# Fitting a minibinder to the toxin RelE

How can a small protein bury the hydrocarbon on a mixed surface while satisfying the polar groups around it? That is the problem posed by the addiction module toxin RelE from an unclassified Candidatus Omnitrophota organism, where leucines and phenylalanines lie among charged side chains.

Target sequence, possibly a single domain: MRYQLVFTSRAKKDLNRLPASLLDRFTKAFEQIARDPYCGKALKGELHNLFSYRMGDYRIIYQIEKNKVTVIVLKIGHRKDVYK

Starting binder, 63 residues: EEDITFDEAEKVAKKAVEVYKKNGSEKIAKKYYKSFPKKNGLSSKSYSLIYLLFKLYILQEEQ

Here is the predicted structure of the unmutated complex.
Amino acid sequence: MRYQLVFTSRAKKDLNRLPASLLDRFTKAFEQIARDPYCGKALKGELHNLFSYRMGDYRIIYQIEKNKVTVIVLKIGHRKDVYK
Amino acid sequence: EEDITFDEAEKVAKKAVEVYKKNGSEKIAKKYYKSFPKKNGLSSKSYSLIYLLFKLYILQEEQ
């Protein structure tokens, strides 16, 4: 079963700003998330299903909508910037 | 040169998926979307983003 990926306006802008040299690696990361979104690290918080996928110094922050078989990609960025 | 927007790249990628499905050929689909940035004065990064979305969307078509 594969999850559909959708991108928020923030995530779309983040993806557009990534260095072109990393886009191949991000493609593979998104493919893995789509196949098994629980492969990411669950983030602490207010009981929301937030997850972080690590790709080197970058992180993909996303939310799982299990009932819709959908991953909502919220933000993408360097680990020092992405959690603010 | 300017970079393609996500929404425009998504439209191009979805069209390329239709070409892929019709022809059974990733090469033919690539030929389709490779011309788009050149015709519209878009950067080489635009190819990379369109390619990323193309790969993601053909995965979703395989379910």

Every structure and binding outcome here is computed, and none is measured. Each design makes substitutions in the baseline, the best binder so far. Contacts are always described from binder residue to target residue.

## 1. L49F+Q60V

In the binder's third helix, Leu49 rests on the target's Leu15, and Gln60 on its Gln4. Gain, loss or no change?

A predicted loss. Val60 still meets Gln4 and Phe49 adds Asn16, but the backbone hydrogen bonds from binder Ile4 and Phe6 to Asn16 disappear. The ring may crowd that corner, though neither substitution is tested alone.

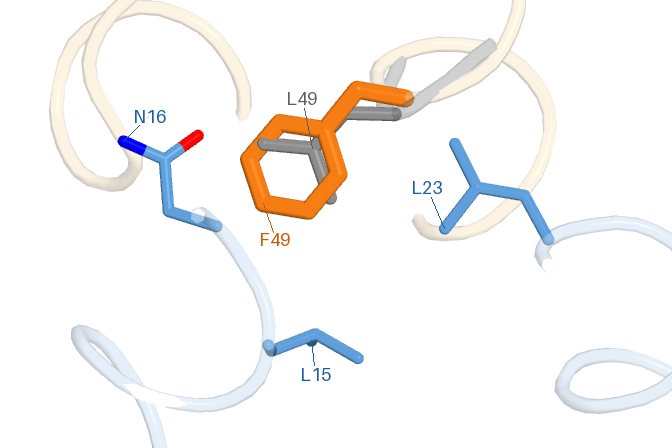
L49F beside target Leu15, Asn16 and Leu23, with the old side chain gray, the new one orange and target residues blue. The close-ups each come from a single predicted structure, whose polar contacts are dashed; some don't hold up in repeat predictions, and the text doesn't count them.

## 2. K55V+L56Y+Q60A

Further along that helix, Lys55 touches the target's Thr27, Leu56 its Leu5, Phe7 and Phe30, and Gln60 its Gln4. Is this combination positive, negative or null for affinity?

Strongly negative, the prediction says, with no reliable bound arrangement. Tyrosine may bring too much bulk and polarity to a hydrophobic patch, while the shortened neighbours offer less surface.

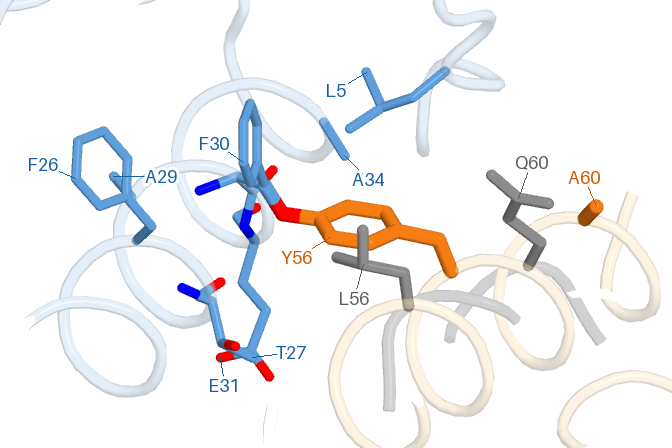
L56Y and Q60A with target Leu5, Thr27, Phe30 and Glu31.

## 3. Y51F+L52F

Midway along the third helix, Tyr51 grazes the target's Asp24, while Leu52 lies against its Leu15, Thr27 and Phe30. Do phenylalanines here favour or disfavour binding?

They disfavour it in the model. Phe51 finds no lasting partner. Phe52 adds Leu23 and Phe26, but binder Ser48 and Leu49 lose their packing, so the ring may gain its contacts by displacing its neighbours.

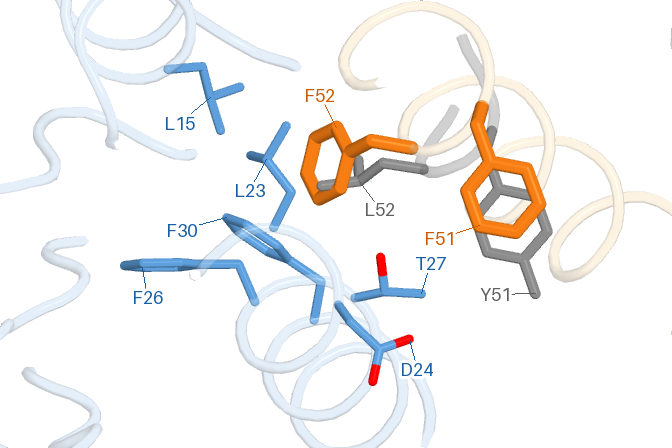
L52F and Y51F with target Leu15, Leu23, Asp24, Phe26 and Phe30.

## 4. F6V+L52K

Phe6, in the binder's first helix, covers the target's Phe7, Lys12 and Leu15, and Leu52 touches its Leu15, Thr27 and Phe30. Is this variant a stronger binder than the baseline?

No, it is predicted to be much weaker, and its placement is uncertain. Valine removes a broad ring and lysine puts a charge among hydrocarbons; either could be costly.

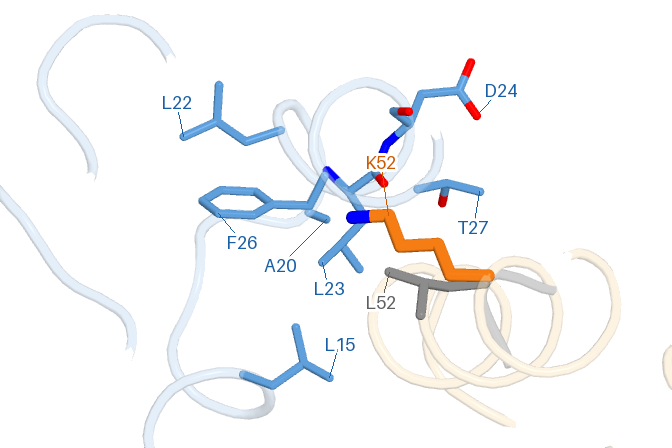
L52K, laid onto the earlier design's pose, near target Leu15, Leu23, Phe26 and Thr27.

## 5. L56F+Q60M

Leu56 meets the target's Leu5, Phe7 and Phe30, and Gln60 its Gln4. Should this more hydrophobic pair count as a gain of binding?

No, a large loss is computed, and no convincing complex emerges. Both new side chains are nonpolar, which suggests that shape matters here as well as hydrophobicity.

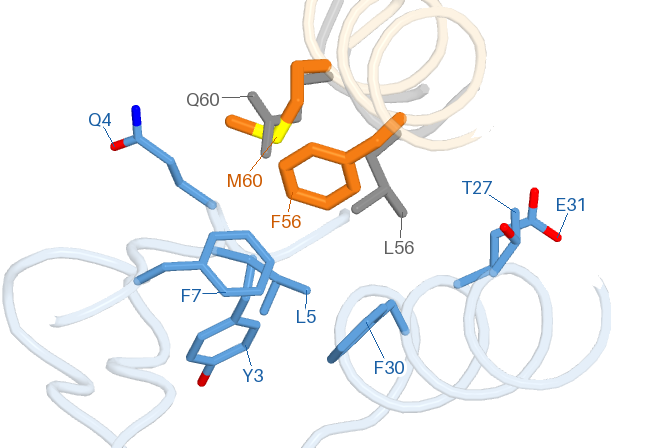
L56F and Q60M with target Gln4, Leu5, Phe7 and Phe30.

## 6. L56F+L59F

Leu56 sits on the target's Leu5, Phe7 and Phe30; a turn later, Leu59 leans on its Arg2 and Glu31. Does enlarging both favour binding or disfavour it?

It disfavours predicted binding. Phe56 trades Phe7 for Glu31, and Phe59 adds Arg35 and a backbone hydrogen bond to Arg2. Binder Lys45 leaves Ala20 and Leu52 leaves Thr27, as though the rings shift the helix.

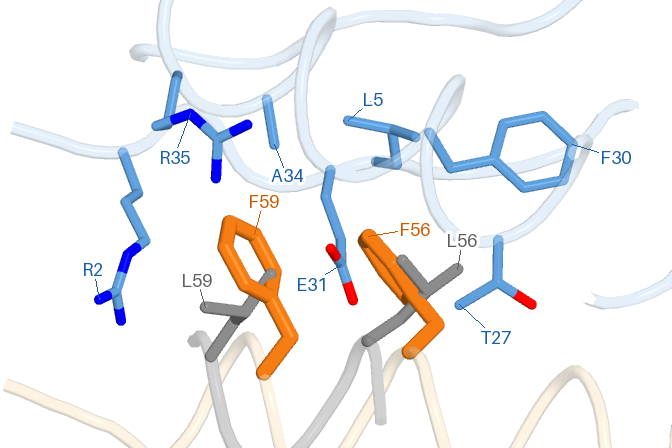
L56F and L59F with target Arg2, Leu5, Phe30, Glu31 and Arg35.

## 7. F6L+S48Y

Phe6 spans the target's Phe7, Lys12 and Leu15, while little Ser48, in the third helix, touches its Leu23. Gain, loss or no change?

A large predicted loss, with no dependable docking. Leucine may not replace the ring's flat surface, and tyrosine may not fit where serine does.

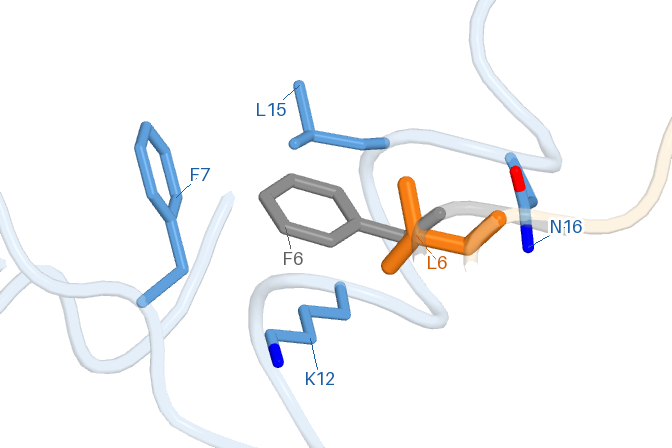
F6L with target Phe7, Lys12, Leu15 and Asn16.

## 8. K30E+L56I+I58L

Binder Lys30, in the second helix, and Ile58, in the third, have no regular partners; Leu56 contacts the target's Leu5, Phe7 and Phe30. How do these substitutions rate for affinity?

Null, most likely: the prediction hardly moves, and the baseline stays. Glu30 and Leu58 remain unengaged. Ile56 keeps Leu5 and Phe30 but misses Phe7, and the Ile4 and Phe6 bonds to target Asn16 lapse. An aliphatic side chain of leucine's size seems tolerable.

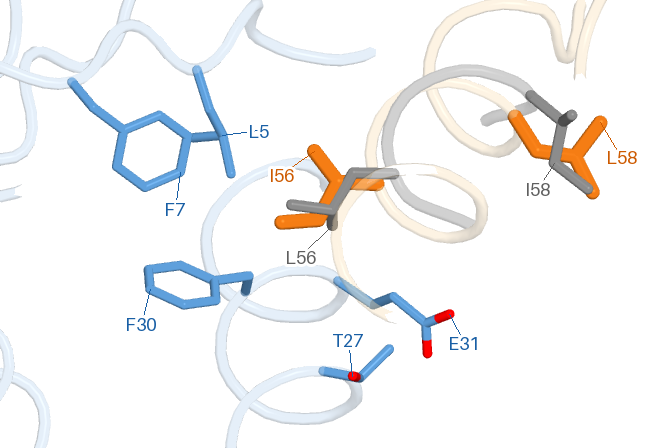
L56I and I58L with target Leu5, Phe7 and Phe30.

## 9. D7T+Q63G

Asp7, in the first helix, forms a salt bridge with the target's Lys12, and terminal Gln63 brushes its Arg2. Is binding favoured or disfavoured?

Disfavoured, by the calculation. Thr7 has no steady partner, and Gly63 still only brushes Arg2. Binder Leu59 gains a backbone bond to Arg2, while Ile4 and Phe6 lose theirs to Asn16. The missing charge pair is a plausible cause, although glycine could contribute.

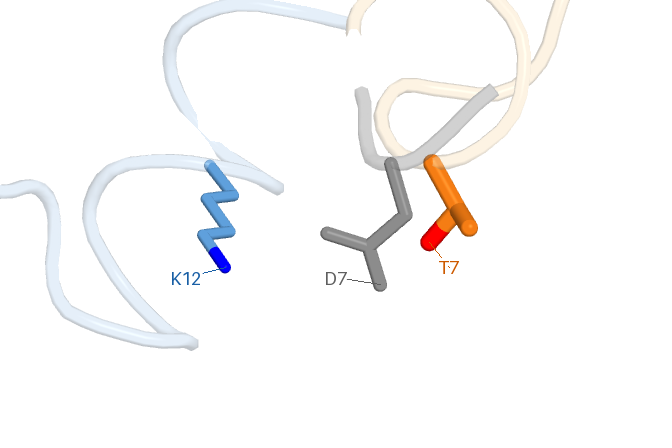
D7T beside target Lys12.

## 10. K45N+K55N

Early in the third helix, Lys45 hydrogen-bonds to the backbone of target Asn16 and Leu18 and rests on Ala20. Lys55 lies on the target's Thr27. Do asparagines make a stronger binder?

No, a weaker one is predicted, without a trustworthy binding position. Asparagine may be too short to reach these partners, and it is less suited to a helix than lysine.

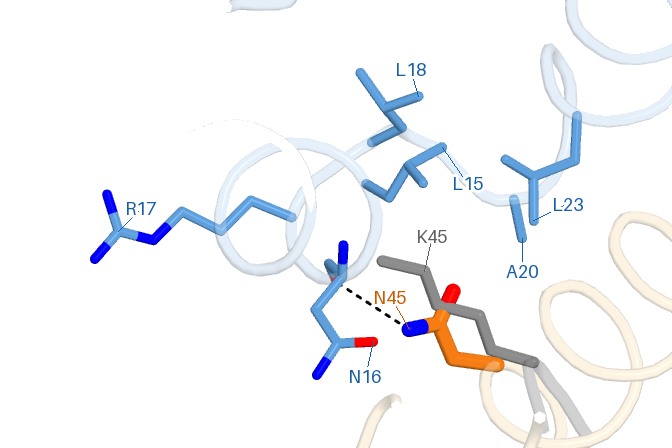
K45N with target Asn16, Leu18, Ala20 and Leu23.

## 11. K45Q+S48A

Lys45 again starts out bonded to the backbone of target Asn16 and Leu18, beside Ala20, with Ser48 against the target's Leu23. Is this a gain-of-binding variant?

Yes, it gains predicted binding and becomes the baseline. Gln45 keeps the hydrogen bonds and packs against Pro19 and Leu23, while Ala48 meets Ala20 and Leu23. Binder Tyr51 reaches Thr27 and Leu56 reaches Glu31, though Leu49 and Leu52 leave Leu15 and Phe6 loses its Asn16 bond. Glutamine probably supplies reach without charge, and alanine a snug nonpolar fit; their shares are unresolved.

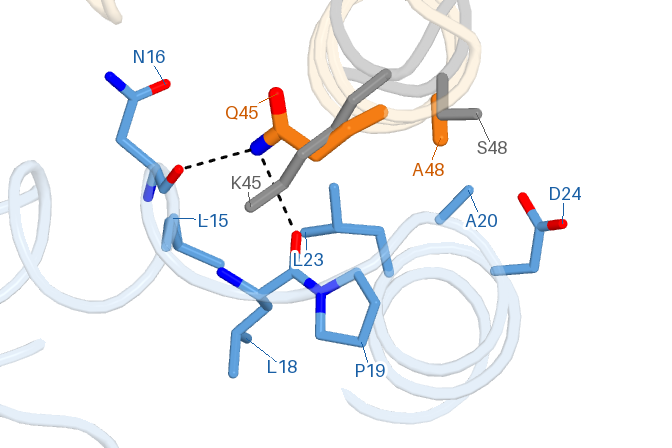
K45Q and S48A with target Asn16, Leu18, Pro19, Ala20 and Leu23.

## 12. T5Q+E62Q

Thr5, in the binder's opening loop, skims the target's Asn16, and Glu62, ending the third helix, has no steady contact. Do glutamines favour binding or disfavour it?

They favour it in the model, and both are kept. Neither engages the target more than its predecessor, yet binder Phe6 regains its Asn16 bond and Leu49 meets Leu23. The substituted residues' own contacts do not explain the gain.

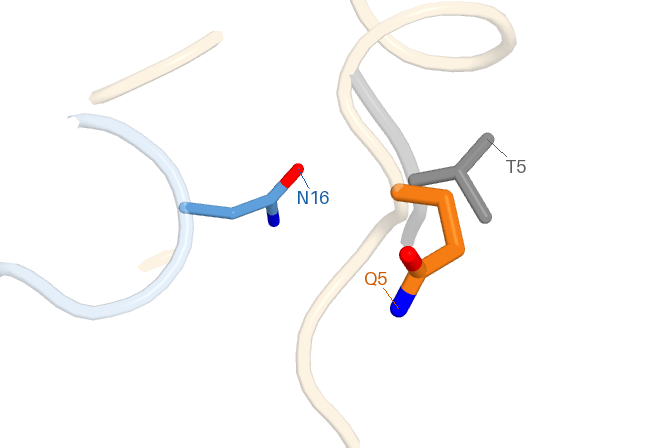
T5Q beside target Asn16.

## 13. E2K+K55R+Q60V

Binder Glu2, in the opening loop, has no regular partner; Lys55 touches the target's Thr27, and Gln60 its Gln4. Gain, loss or no change?

A predicted gain, and all three enter the baseline. Lys2 stays unengaged and Val60 keeps Gln4. Arg55 holds Thr27 and adds a salt bridge to Glu31, probably through its longer reach and broad charged tip. That bridge is the likeliest benefit, but it is not isolated.

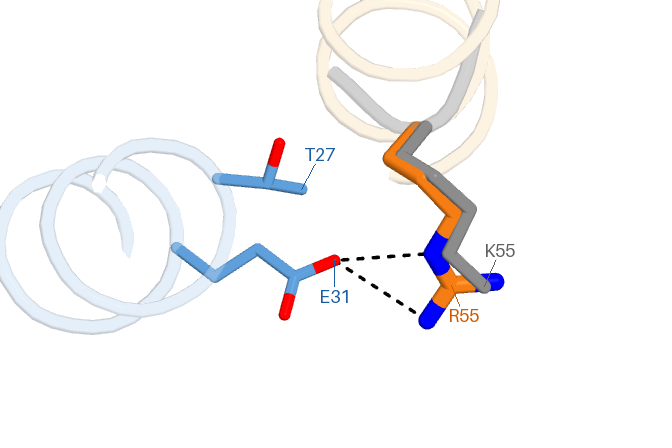
K55R with target Thr27 and Glu31.

## 14. Q5N+L56P

Binder Gln5 only skims the target's Asn16, whereas Leu56 now touches its Leu5, Phe7, Phe30 and Glu31. Positive, negative or null for affinity?

Sharply negative in the prediction, with no credible complex. Proline lacks the backbone NH needed within a helix and cannot match leucine's reach, making it the likelier cause.

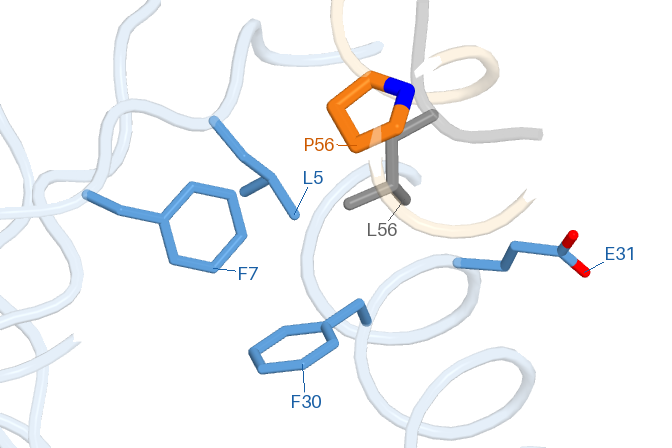
L56P with target Leu5, Phe7, Phe30 and Glu31.

## 15. S44K+Y51R

In the third helix, Ser44 grazes the target's Ala20 and Tyr51 rests on its Thr27. Does added positive charge favour or disfavour binding?

It does neither in the model, so the baseline stands. Lys44 still only grazes Ala20, and Arg51 swaps Thr27 for a salt bridge with Asp24. Binder Leu52 gains Leu23 while Leu56 loses Leu5, and these exchanges may simply cancel.

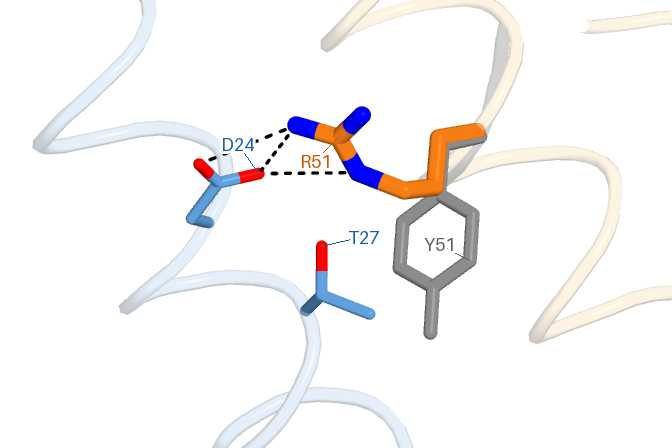
Y51R with target Asp24 and Thr27.

## 16. K15M+L56P

Binder Lys15, in the first helix, has no steady contact, while Leu56 meets the target's Leu5, Phe7, Phe30 and Glu31. Is the variant stronger than the baseline?

No, it is computed to be far weaker. Met15 remains unengaged, and Pro56 retains only Leu5. Binder Leu53 picks up Phe7, but distant Gln45 loses its hydrogen bonds to the target backbone. As in design 14, proline probably disturbs the helix.

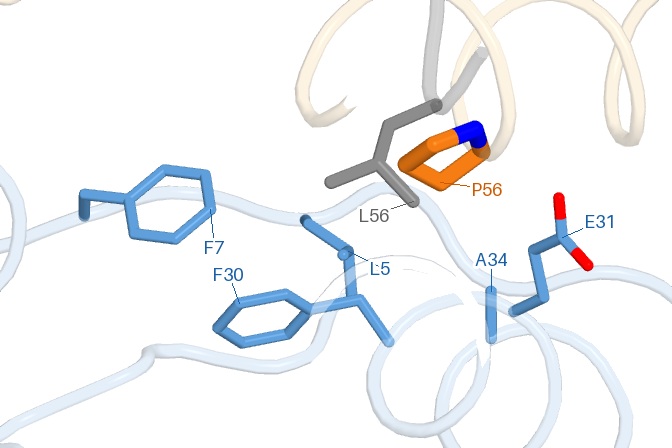
L56P with target Leu5, Phe7, Phe30, Glu31 and Ala34.

## 17. Q45E+R55K

Gln45 bonds to the backbone of target Asn16 and Leu18 and touches Pro19 and Leu23; Arg55 lies on Thr27 and pairs with Glu31. Should this count as a gain of binding?

No, predicted binding falls steeply. Glu45 touches only Ala20, Lys55 forms no salt bridge, and binder Ala48, Leu49 and Tyr51 all shed packing. Glutamate cannot donate hydrogen bonds to backbone carbonyls and may be repelled by them, which probably compounds the lost bridge.

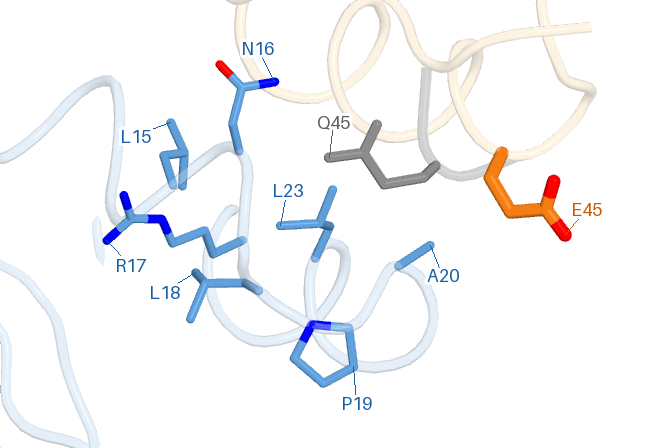
Q45E with target Asn16, Leu18, Pro19, Ala20 and Leu23.

## 18. F6W+L49F

Phe6 covers the target's Phe7, Lys12 and Leu15 and bonds through its backbone to Asn16; Leu49 touches the target's Leu23. Do larger side chains favour binding or disfavour it?

They strongly disfavour it in the prediction. Trp6 keeps the old contacts and Phe49 adds Leu15 and Asn16, but binder Asp7 loses its Lys12 salt bridge, and Gln45 loses Pro19 and its bond to Leu18. The extra bulk may push these polar partners apart.

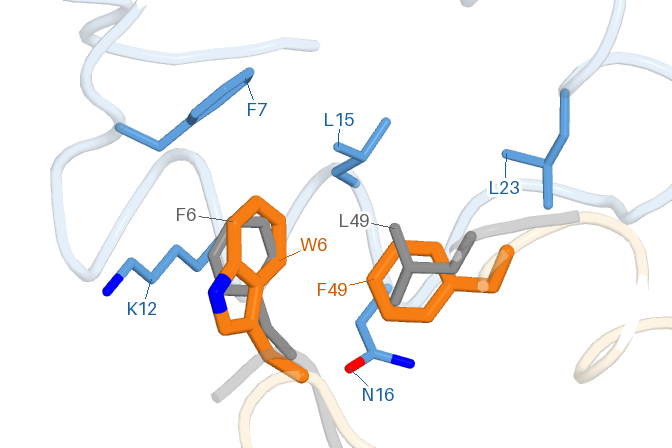
F6W and L49F with target Phe7, Lys12, Leu15, Asn16 and Leu23.

## What does this target want from a binder?

The best design carries E2K+T5Q+K45Q+S48A+K55R+Q60V+E62Q, from designs 11, 12 and 13. It is predicted to bind far better than the starting binder, with a confidently modelled interface.

Final sequence: EKDIQFDEAEKVAKKAVEVYKKNGSEKIAKKYYKSFPKKNGLSSQSYALIYLLFRLYILVEQQ

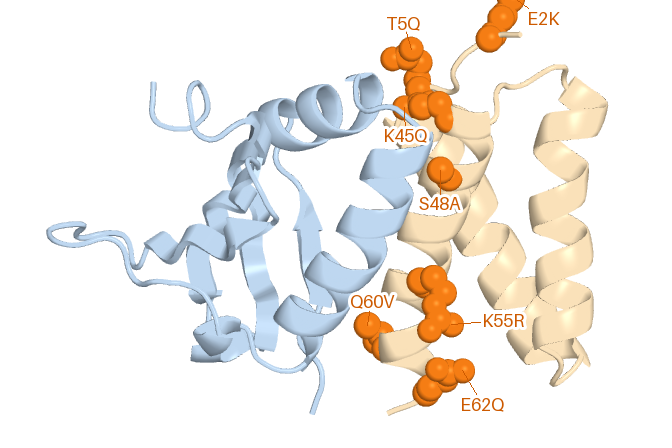
The final complex, with the target pale blue, the binder pale orange and side chains that differ from the start as orange spheres.

The predictions favour a closely fitted hydrophobic helix face. Small Ala48 sits against the target's Ala20 and Leu23, Leu49 against Leu23, Leu52 against Phe26, Thr27 and Phe30, and Leu56 against Leu5, Phe7 and Phe30, with isoleucine apparently tolerated at 56. Binder Leu59 and Val60 extend this face to the target's Arg2 and Gln4, while Phe6 from the first helix covers its Phe7, Lys12 and Leu15.

Around that core, they favour a long, neutral hydrogen-bond donor at binder position 45 for the backbone of target Asn16 and Leu18, an acid at 7 for Lys12, and arginine at 55 for Glu31. Position 51 appears to accept tyrosine or arginine.

Because substitutions always come in combination, individual blame is an inference. Still, the predictions argue against aromatic rings at binder positions 48, 49, 52 and 56, proline at 56, lysine at 52, asparagine or glutamate at 45, and smaller or larger replacements for Phe6.